# Fitting an antibody to a DUF427 domain-containing protein

The site on this target, a DUF427 domain-containing protein, poses a mixed chemical problem. Its loops and strands present nonpolar methionine and proline beside tyrosine rings, charged side chains and exposed backbone. A binder must cover the oily patches while offering partners to the polar groups it takes out of water.

Target: MTGPSITITPNPHRIRVMLGGTIVAETTRALTLREGAMPPVLYIPREDAEMDLFARTAHRTHCPHKGDASYFSLTAGGVERANAVWSYETPFPAVAAIKDHLAFYPGKVDAIEEFED

Starting antibody Fv: VH: DVQLQESGPSLVKPSQTLSLTCSVTGDSVSDDGWSWIRKFPGNRLEYMGYVNHDGYTFYNPSLKSRISITRDTSKNQYYLDLNSVTTEDTATYYCANIGLEYWGQGTLVTVSA VL: DIVLTQSPATLSVTPGNSVSLSCRASQSILDNLHWYQQKSHESPRLLIKAASELESGIPSRFSGSGSGTDFTLSINSVETEDFGMYFCQQSRTHPMTFGGGTKLEIK

A model of the two together, with the target as the first chain:
């Protein structure tokens, strides 16, 4: 395994994800996942997302460090983004904390906003 | 041991496309994300973009639609294409994994008429 | 873009002495600050991640501290192999950016 160690910590800030002028998720319980010097990835609990806007797809990927990811397309405000969201529903034990959380590709949403207050 | 090696031309004319290859050994290109970074004369480093293990790409907005990063998992390689180059694109180009832990040696590309 | 300002630009030191290198961010990046070493004719080498986490294989004389906007790389008892360029890099906000570097040179 050549990848860096992974750390997962609670994000202390309010996180908001926007698409089509719509808030598709907003949470104060996001997790920050870090791998090496990569930009952190925010993992958002499904309870804090407007899941009616998310449609599960047949797309799958495998991360050798996290496991198999399931995918959702996102439709909001008349805008559709295919496979914009991934989620580890059976993560490896080392990253179990992100189980069933949602992560968003920055280029497939309008914004992922982090409010320091 | 993960090793990365850049290859491609050392001289490119203005308005042409700069095309570089990174050959990866000791890991599979499909098992990580892969970046391009460049260092200008005067020691300024610029993060150019990445392609992730799932095929998703991110590009620095400063490069806009000029940049393309692709991969060929059967050759265990990934690539940089930078269109419409100018002398300001003269730099040493590095490939690296997405976590910036493993870097290639770097290759100097000069853009000159 | 987040600007990282490194100081001093050049730091001359006699081997055996200790030094500190500064990196200041134009806005808070929390602990999303990483340090690299680059010697002449070599590629960058990751030293410190997340402000203070020493990368595997890096000597313990290197340490990092800080959060928010002000960060420090410390080298206790500088050795001759430590001379070269040092860069900070932030990963808080896209695009990721690097500082302008500090050159550590023999006095």
């Amino acid at each position: 395994m050549t990848g860096p160690s992974i750390t997962i910590t609670p994000n202390p800030h309010r996180i908001r994800v926007m698409l089509g002028g719509t808030i598709v998720a907003e949470t104060t319980r996001a997790l920050t996942l870090r791998e090496g010097a990569m930009p952190p990835v925010l993992y958002i609990p499904r309870e804090d997302a407007e899941m009616d806007l998310f449609a599960r797809t047949a797309h799958r990927t495998h991360c050798p460090h996290k496991g198999d990811a399931s995918y959702f397309s996102l439709t909001a405000g008349g805008v559709e983004r295919a496979n914009a969201v991934w989620s580890y529903e059976t993560p490896f034990p080392a990253v179990a904390a992100i189980k069933d959380h949602l992560a968003f590709y920055p280029g497939k949403v309008d914004a992922i906003e982090e409010f320091e207050d | 041991d993960v090793q990365l090696q850049e290859s491609g031309p050392s001289l490119v004319k203005p308005s042409q496309t700069l095309s570089l290859t990174c050959s990866v050994t000791g890991d599979s290109v499909s098992d990580d994300g892969w970046s391009w970074i460049r260092k200008f004369p005067g020691n300024r480093l610029e993060y150019m973009g990445y392609v992730n293990h799932d095929g998703y790409t991110f590009y620095n907005p400063s490069l806009k639609s000029r940049i393309s990063i692709t991969r060929d998992t059967s050759k265990n390689q990934y690539y940089l294409d930078l269109n419409s180059v100018t002398t300001e694109d003269t730099a040493t180009y590095y490939c690296a994994n997405i976590g910036l832990e493993y870097w290639g040696q770097g290759t100097l590309v000069t853009v000159s008429a | 873009d987040i600007v990282l300002t490194q100081s001093p630009a050049t730091l001359s030191v006699t081997p055996g002495n200790s030094v500190s290198l500064s990196c200041r961010a134009s806005q808070s990046i929390l602990d999303n600050l990483h340090w690299y070493q680059q010697k002449s004719h070599e590629s960058p080498r990751l030293l410190i991640k997340a402000a203070s986490e020493l990368e595997s294989g890096i000597p313990s004389r290197f340490s990092g501290s800080g959060s928010g906007t002000d960060f420090t790389l410390s080298i206790n008892s500088v050795e001759t192999e430590d001379f070269g360029m040092y860069f900070c890099q932030q990963s808080r906000t896209h695009p990721m950016t690097f500082g302008g570097g500090t050159k550590l040179e023999i006095k």

Numbering is sequential along each chain. Every structure here, and every gain, loss or tie, is a computational estimate rather than a measurement. Each step alters the working design, the best so far, and is compared with it.

## Step 1

Heavy-chain Asp54 lies against target Thr61 and Tyr105 and hydrogen-bonds to Tyr71 and Tyr105. Light-chain Leu30 touches target His13. Do heavy-chain Asp54Glu and light-chain Leu30Ala reduce predicted affinity?

Prediction: Yes, affinity seems to decrease. The complex cannot be modelled reliably, so neither the longer acid nor the smaller nonpolar side chain can be singled out.

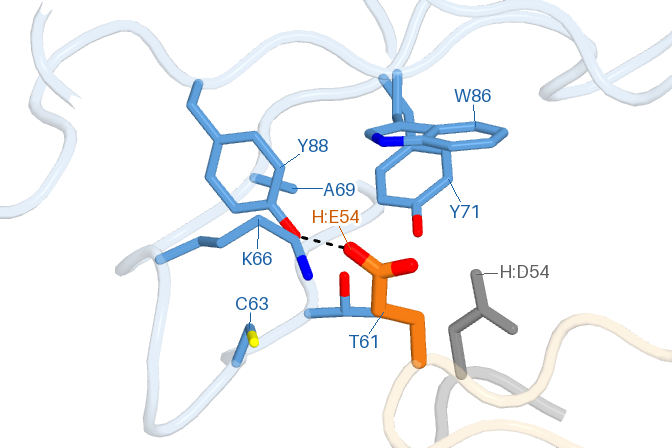
Heavy-chain Asp54Glu, with the old side chain gray, the new one orange, and target residues including Thr61 and Tyr71 blue. These views use one predicted model apiece and draw its polar contacts as dashes; some don't hold up in repeat predictions, and the text doesn't count them.

## Step 2

Heavy-chain Glu101, in CDR-H3, rests against target Pro4. Is the Glu101Asp variant expected to bind worse?

Prediction: No, it is about equivalent, and is not kept. The shorter acid has no stable target contact, suggesting that touching Pro4 adds little here.

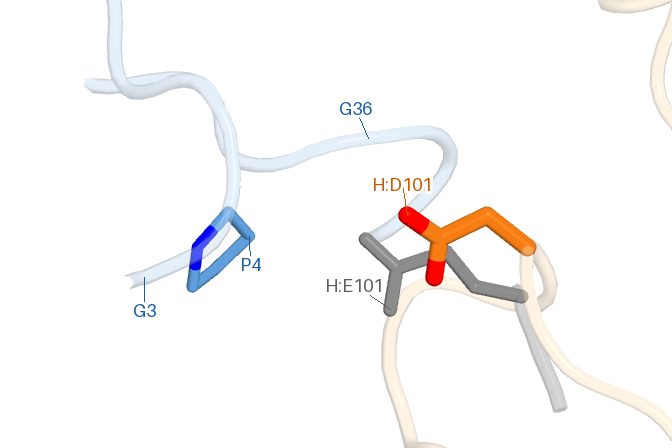
Heavy-chain Glu101Asp with target Gly3, Pro4 and Gly36.

## Step 3

Heavy-chain Asp54 hydrogen-bonds to target Tyr71 and Tyr105, while heavy-chain Gly99 bonds backbone to backbone with target Ala37. Would Asp54Tyr with Gly99Trp be predicted to bind better or worse?

Prediction: Worse than the working design. No dependable binding geometry emerges. The large rings may crowd the interface, but their effects cannot be separated.

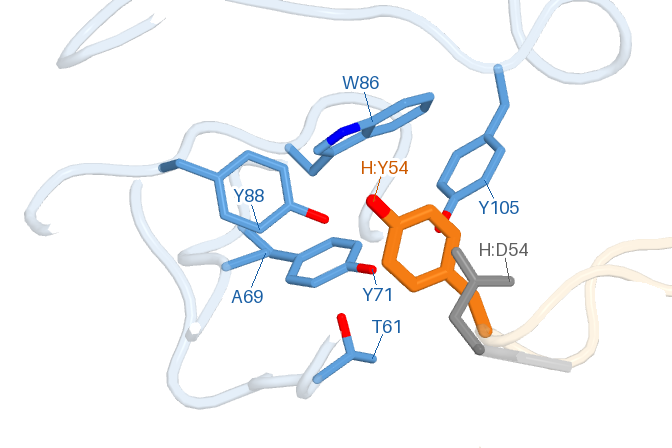
Heavy-chain Asp54Tyr laid onto the earlier design's pose, near target Thr61, Tyr71 and Tyr105.

## Step 4

Heavy-chain Gly99 meets target Ala37 through backbone alone. Does Gly99Val reduce predicted affinity?

Prediction: No, affinity seems steady. Valine keeps the backbone bond and touches target Pro4, Glu35, Gly36 and Met38. Heavy-chain His53 and light-chain Gln89 gain hydrogen bonds to the target backbone at His62 and Ala37, respectively. A side chain apparently fits, but the added contacts bring no clear benefit, so glycine stays.

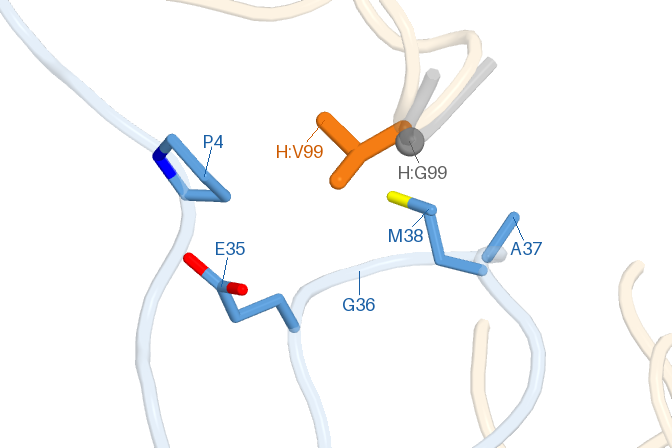
Heavy-chain Gly99Val with target Pro4 and Glu35 through Met38.

## Step 5

In CDR-H2, heavy-chain His53 touches target Cys63, and heavy-chain Tyr56 lies on target Tyr105 while hydrogen-bonding to the Gly107 backbone. Is the variant with His53Arg and Tyr56Arg expected to bind worse?

Prediction: Yes, it is worse, and its placement is uncertain. Flexible, charged side chains may be poor substitutes for one or both rings.

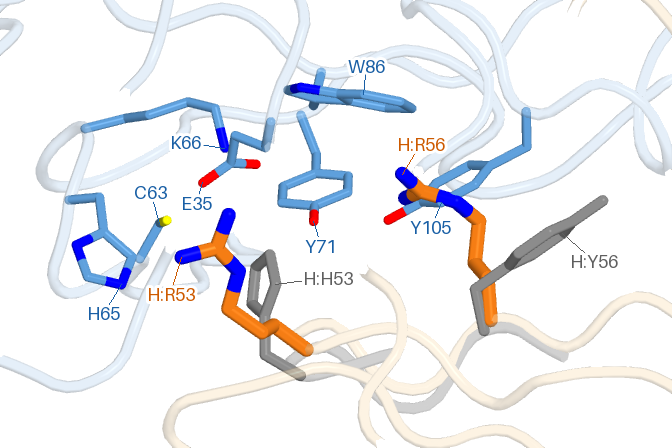
Heavy-chain His53Arg and Tyr56Arg laid onto the earlier design's pose, near target Cys63, His65 and Tyr105.

## Step 6

Heavy-chain Tyr56 engages target Tyr105 and Gly107, and heavy-chain Glu101 touches target Pro4. Would Tyr56Val with Glu101Arg be predicted to bind better or worse?

Prediction: Worse, with no trustworthy model of the contacts. Losing tyrosine's ring and hydroxyl could be responsible, as could the charge reversal.

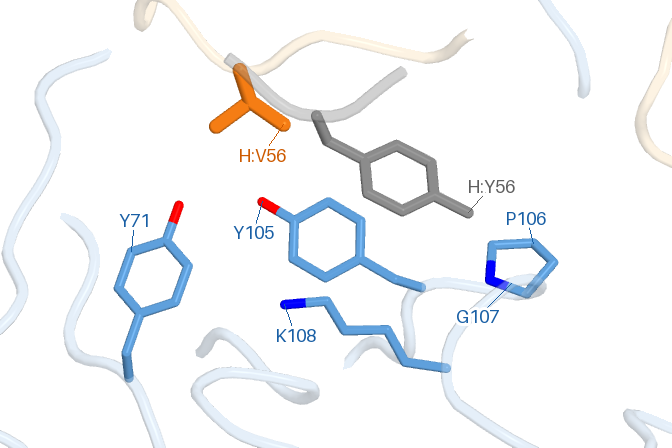
Heavy-chain Tyr56Val with target Tyr105, Pro106 and Gly107.

## Step 7

Heavy-chain His53 sits against target Cys63. Does His53Ala alone reduce predicted affinity?

Prediction: Yes, affinity seems to decrease. The new contacts are uncertain, but this isolated change suggests that the imidazole ring supplies a fit that a methyl group cannot.

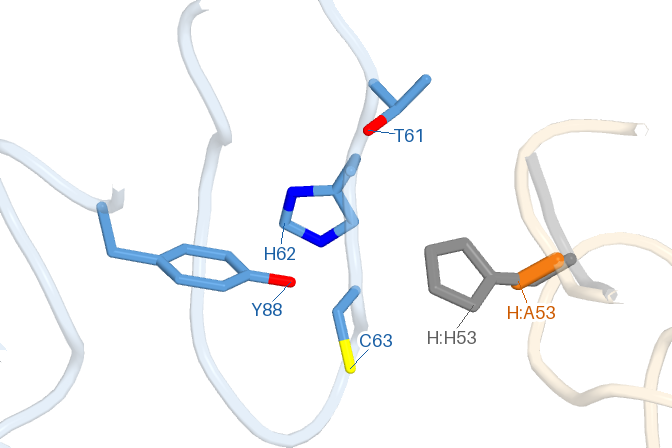
Heavy-chain His53Ala with target Thr61, His62, Cys63 and Tyr88.

## Step 8

In CDR-L3, light-chain Thr93 has no lasting target contact, and light-chain His94 only grazes target Pro39. Is the variant with Thr93Asn and His94Asn expected to bind worse?

Prediction: No, it is better, and both changes enter the working design. Asn93 remains free of steady contact and Asn94 still grazes Pro39, while light-chain Asn32 loses its hydrogen bond to target Arg34. These contacts do not explain the gain.

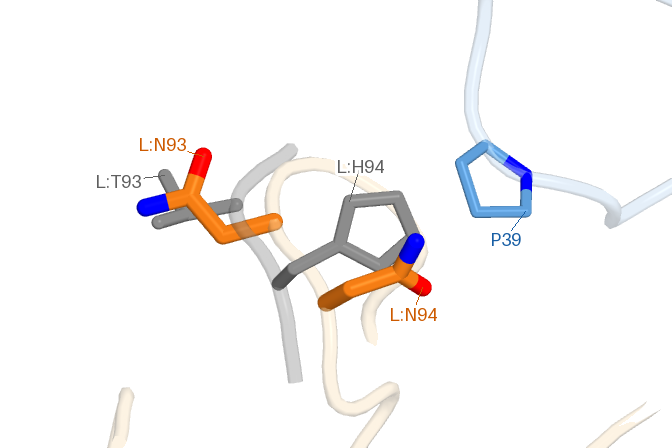
Light-chain Thr93Asn and His94Asn with target Pro39.

## Step 9

Heavy-chain Thr57 has no stable target contact, while light-chain Arg92 forms a salt bridge with target Glu114. Would Thr57Ile with Arg92Lys be predicted to bind better or worse?

Prediction: Better, and both are carried forward. Ile57 gains no steady contact, Lys92 merely brushes Glu114, and heavy-chain Gly99 loses its bond to target Ala37. The salt bridge appears dispensable, but the improvement has no evident source in the contacts.

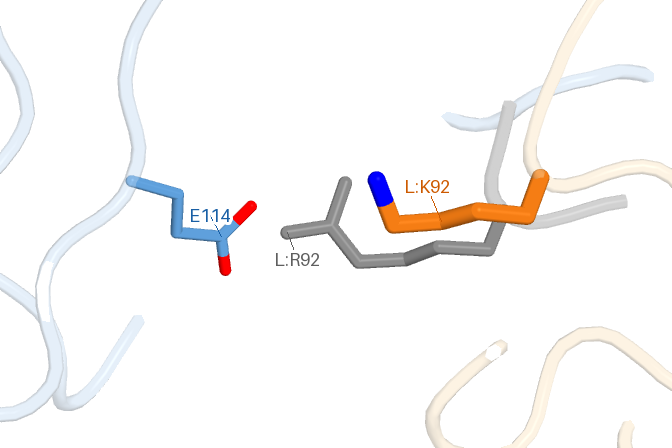
Light-chain Arg92Lys with target Glu114.

## Step 10

Light-chain Pro95, in CDR-L3, makes no consistent contact with the target. Does Pro95His reduce predicted affinity?

Prediction: No, affinity seems to increase greatly, and the change is kept. His95 has no steady contact either. Elsewhere, heavy-chain Gly99 regains its bond to target Ala37, heavy-chain Glu101 reaches target Gly36, and light-chain Leu30 reaches target Glu116. Proline restricts backbone shape, so replacing it may let the loop relax and both chains seat better.

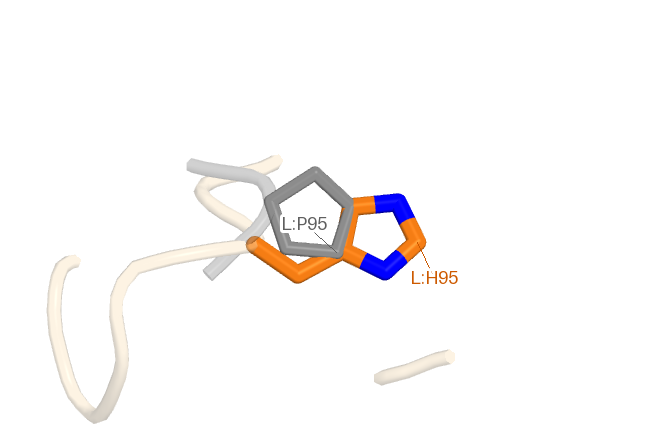
Light-chain Pro95His, with no target residue near enough to draw.

## Step 11

Light-chain Asp31 forms a salt bridge with target Arg34, while light-chain His95 has no regular target partner. Is the variant with Asp31Asn and His95Asn expected to bind worse?

Prediction: No, it is about equivalent, and is not adopted. Asn31 hydrogen-bonds to Arg34, and Asn95 makes no steady contact. Unless the changes offset each other, a neutral partner suffices for this arginine, and step 10 owes more to removing proline than to adding histidine.

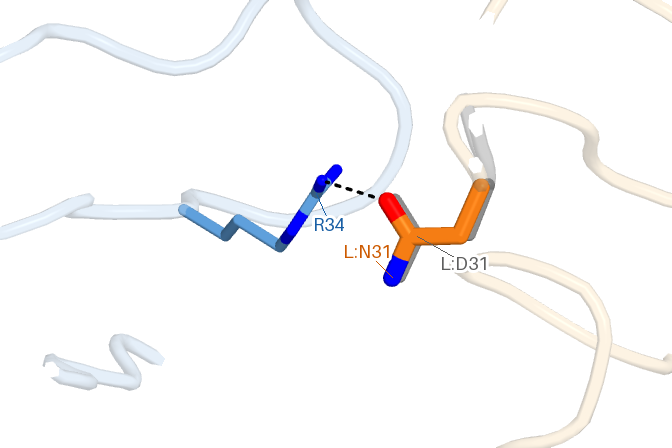
Light-chain Asp31Asn with target Arg34.

## Step 12

Heavy-chain Glu101 touches target Pro4 and Gly36, and light-chain Asp31 pairs with target Arg34. Would Glu101Ile with Asp31Trp be predicted to bind better or worse?

Prediction: Worse than the working design. Ile101 scarcely reaches Gly36, while Trp31 lies against target Thr32, Arg34 and Pro40. Light-chain Glu53 gains a salt bridge to Arg34, but light-chain Asn32 loses its hydrogen bond there, which the working design has regained. Light-chain Leu30 and Lys49 part from target Glu116 and Gly36, respectively. Tryptophan's bulk may disturb this polar neighbourhood, though isoleucine could also be responsible.

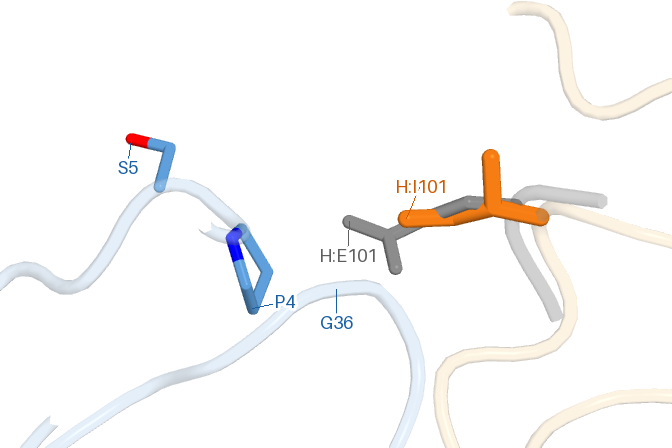
Heavy-chain Glu101Ile with target Pro4, Ser5 and Gly36.

## Step 13

Heavy-chain Gly99 bonds to the backbone of target Ala37, and light-chain Leu30 touches target His13 and Glu116. Do Gly99Tyr and Leu30Met reduce predicted affinity?

Prediction: No, affinity seems steady, and neither is kept. Tyr99 contacts target Pro4, Glu35 and Met38 and hydrogen-bonds to Glu35, whereas Met30 has no stable contact. Light-chain Ser91 replaces Gln89 in bonding to Ala37, and heavy-chain Asp31 and Glu101 leave target Pro64 and Gly36, respectively. Gains and losses may cancel.

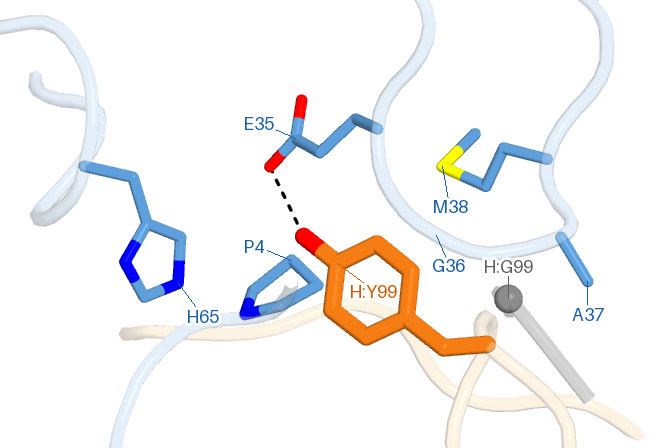
Heavy-chain Gly99Tyr with target Pro4, Glu35, Ala37 and Met38.

## Step 14

Heavy-chain Asp54 now fits against target Thr61 and Tyr105 and hydrogen-bonds to Tyr105. Is the variant with Asp54Glu alone expected to bind worse?

Prediction: Yes, it is far worse. Glu54 keeps Thr61 and bonds to target Tyr71 but leaves Tyr105. Despite new contacts with target Met38, Pro64 and His65 elsewhere, heavy-chain His53 and Tyr56 lose their bonds to the target backbone at His62 and Gly107. Since the charge is unchanged, the extra methylene probably pushes CDR-H2 out of register.

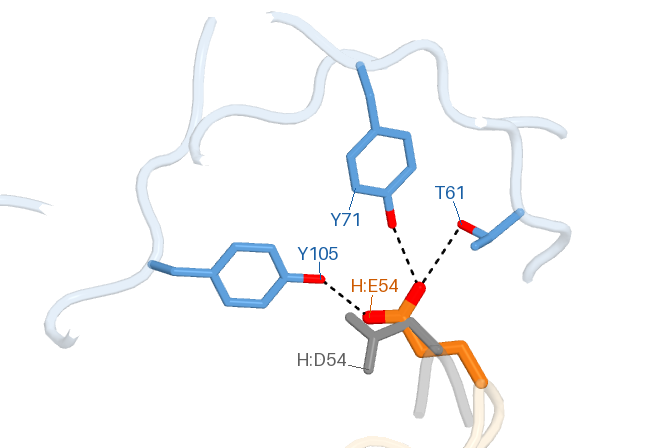
Heavy-chain Asp54Glu with target Thr61, Tyr71 and Tyr105.

## Step 15

Light-chain His34 touches target Ala37, and light-chain Ser91 nestles against target Met38 and Pro39. Would His34Met with Ser91Met be predicted to bind better or worse?

Prediction: Far worse. Met34 still touches Ala37, but Met91 retains only Pro39. Heavy-chain Glu101 and light-chain Lys49 lose target Gly36, and light-chain Gln89 loses its bond to Ala37. One or both methionines may keep this target loop from settling between the antibody chains.

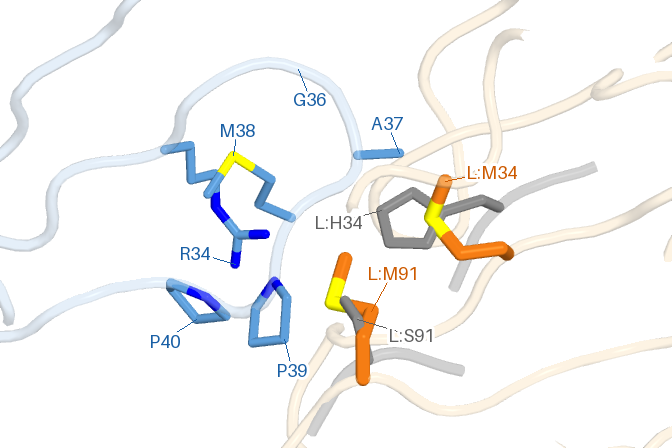
Light-chain His34Met and Ser91Met with target Arg34 and Gly36 through Pro40.

## Step 16

Heavy-chain Tyr56 lies on target Tyr105 and bonds to the Gly107 backbone, while light-chain Leu30 touches target His13 and Glu116. Do Tyr56Asn and Leu30Glu reduce predicted affinity?

Prediction: Yes, affinity seems to fall sharply. Asn56 still touches Tyr105 but loses the backbone bond, probably for lack of reach. Glu30 hydrogen-bonds to His13 but brings its negative charge close to target Glu114. The lost bond, the likely repulsion or both could account for the drop.

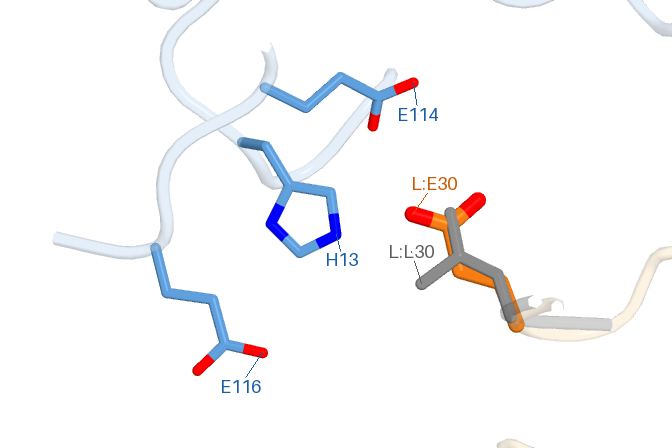
Light-chain Leu30Glu with target His13, Glu114 and Glu116.

## What this target wants

The best design is the one from step 10, predicted to bind far better than the start, with a confidently modelled interface. It carries heavy-chain Thr57Ile and light-chain Arg92Lys, Thr93Asn, His94Asn and Pro95His.

Final design: VH: DVQLQESGPSLVKPSQTLSLTCSVTGDSVSDDGWSWIRKFPGNRLEYMGYVNHDGYIFYNPSLKSRISITRDTSKNQYYLDLNSVTTEDTATYYCANIGLEYWGQGTLVTVSA VL: DIVLTQSPATLSVTPGNSVSLSCRASQSILDNLHWYQQKSHESPRLLIKAASELESGIPSRFSGSGSGTDFTLSINSVETEDFGMYFCQQSKNNHMTFGGGTKLEIK

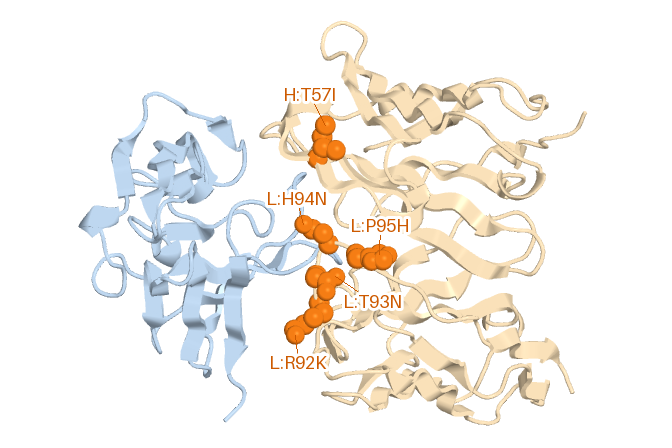
The whole final complex, with the target pale blue, the binder pale orange and the side chains that differ from the start as orange spheres.

The predictions favor preserving the close fit of CDR-H2. That means a histidine ring at heavy-chain 53 against target His62 and Cys63, a short acid at heavy-chain 54 against target Thr61 and Tyr105, and probably tyrosine at heavy-chain 56 to reach the target backbone at Gly107, although it is only replaced in paired changes.

The target loop from Gly36 to Pro39 is held by heavy-chain Ile98, Gly99 and Glu101 and light-chain His34, Lys49, Gln89, Ser91 and Met96. Here the predictions favor nonpolar cover for target Met38 and Pro39, hydrogen-bond partners for the Ala37 backbone, and keeping light-chain His34 with the small Ser91. Heavy-chain 99 accepts valine, or tyrosine in a paired change, without clear gain. Target Arg34 seems suited to a small polar partner at light-chain 31, and leucine at light-chain 30 covers target His13 without adding charge.

The predictions discourage lengthening heavy-chain Asp54 or trimming heavy-chain His53 and, less certainly, placing an acid at light-chain 30 or bulk at light-chain 31 or 91. Extra contacts alone are a poor guide. The largest predicted gain comes from replacing light-chain Pro95, which has no steady target contact but may govern how the contacting residues sit.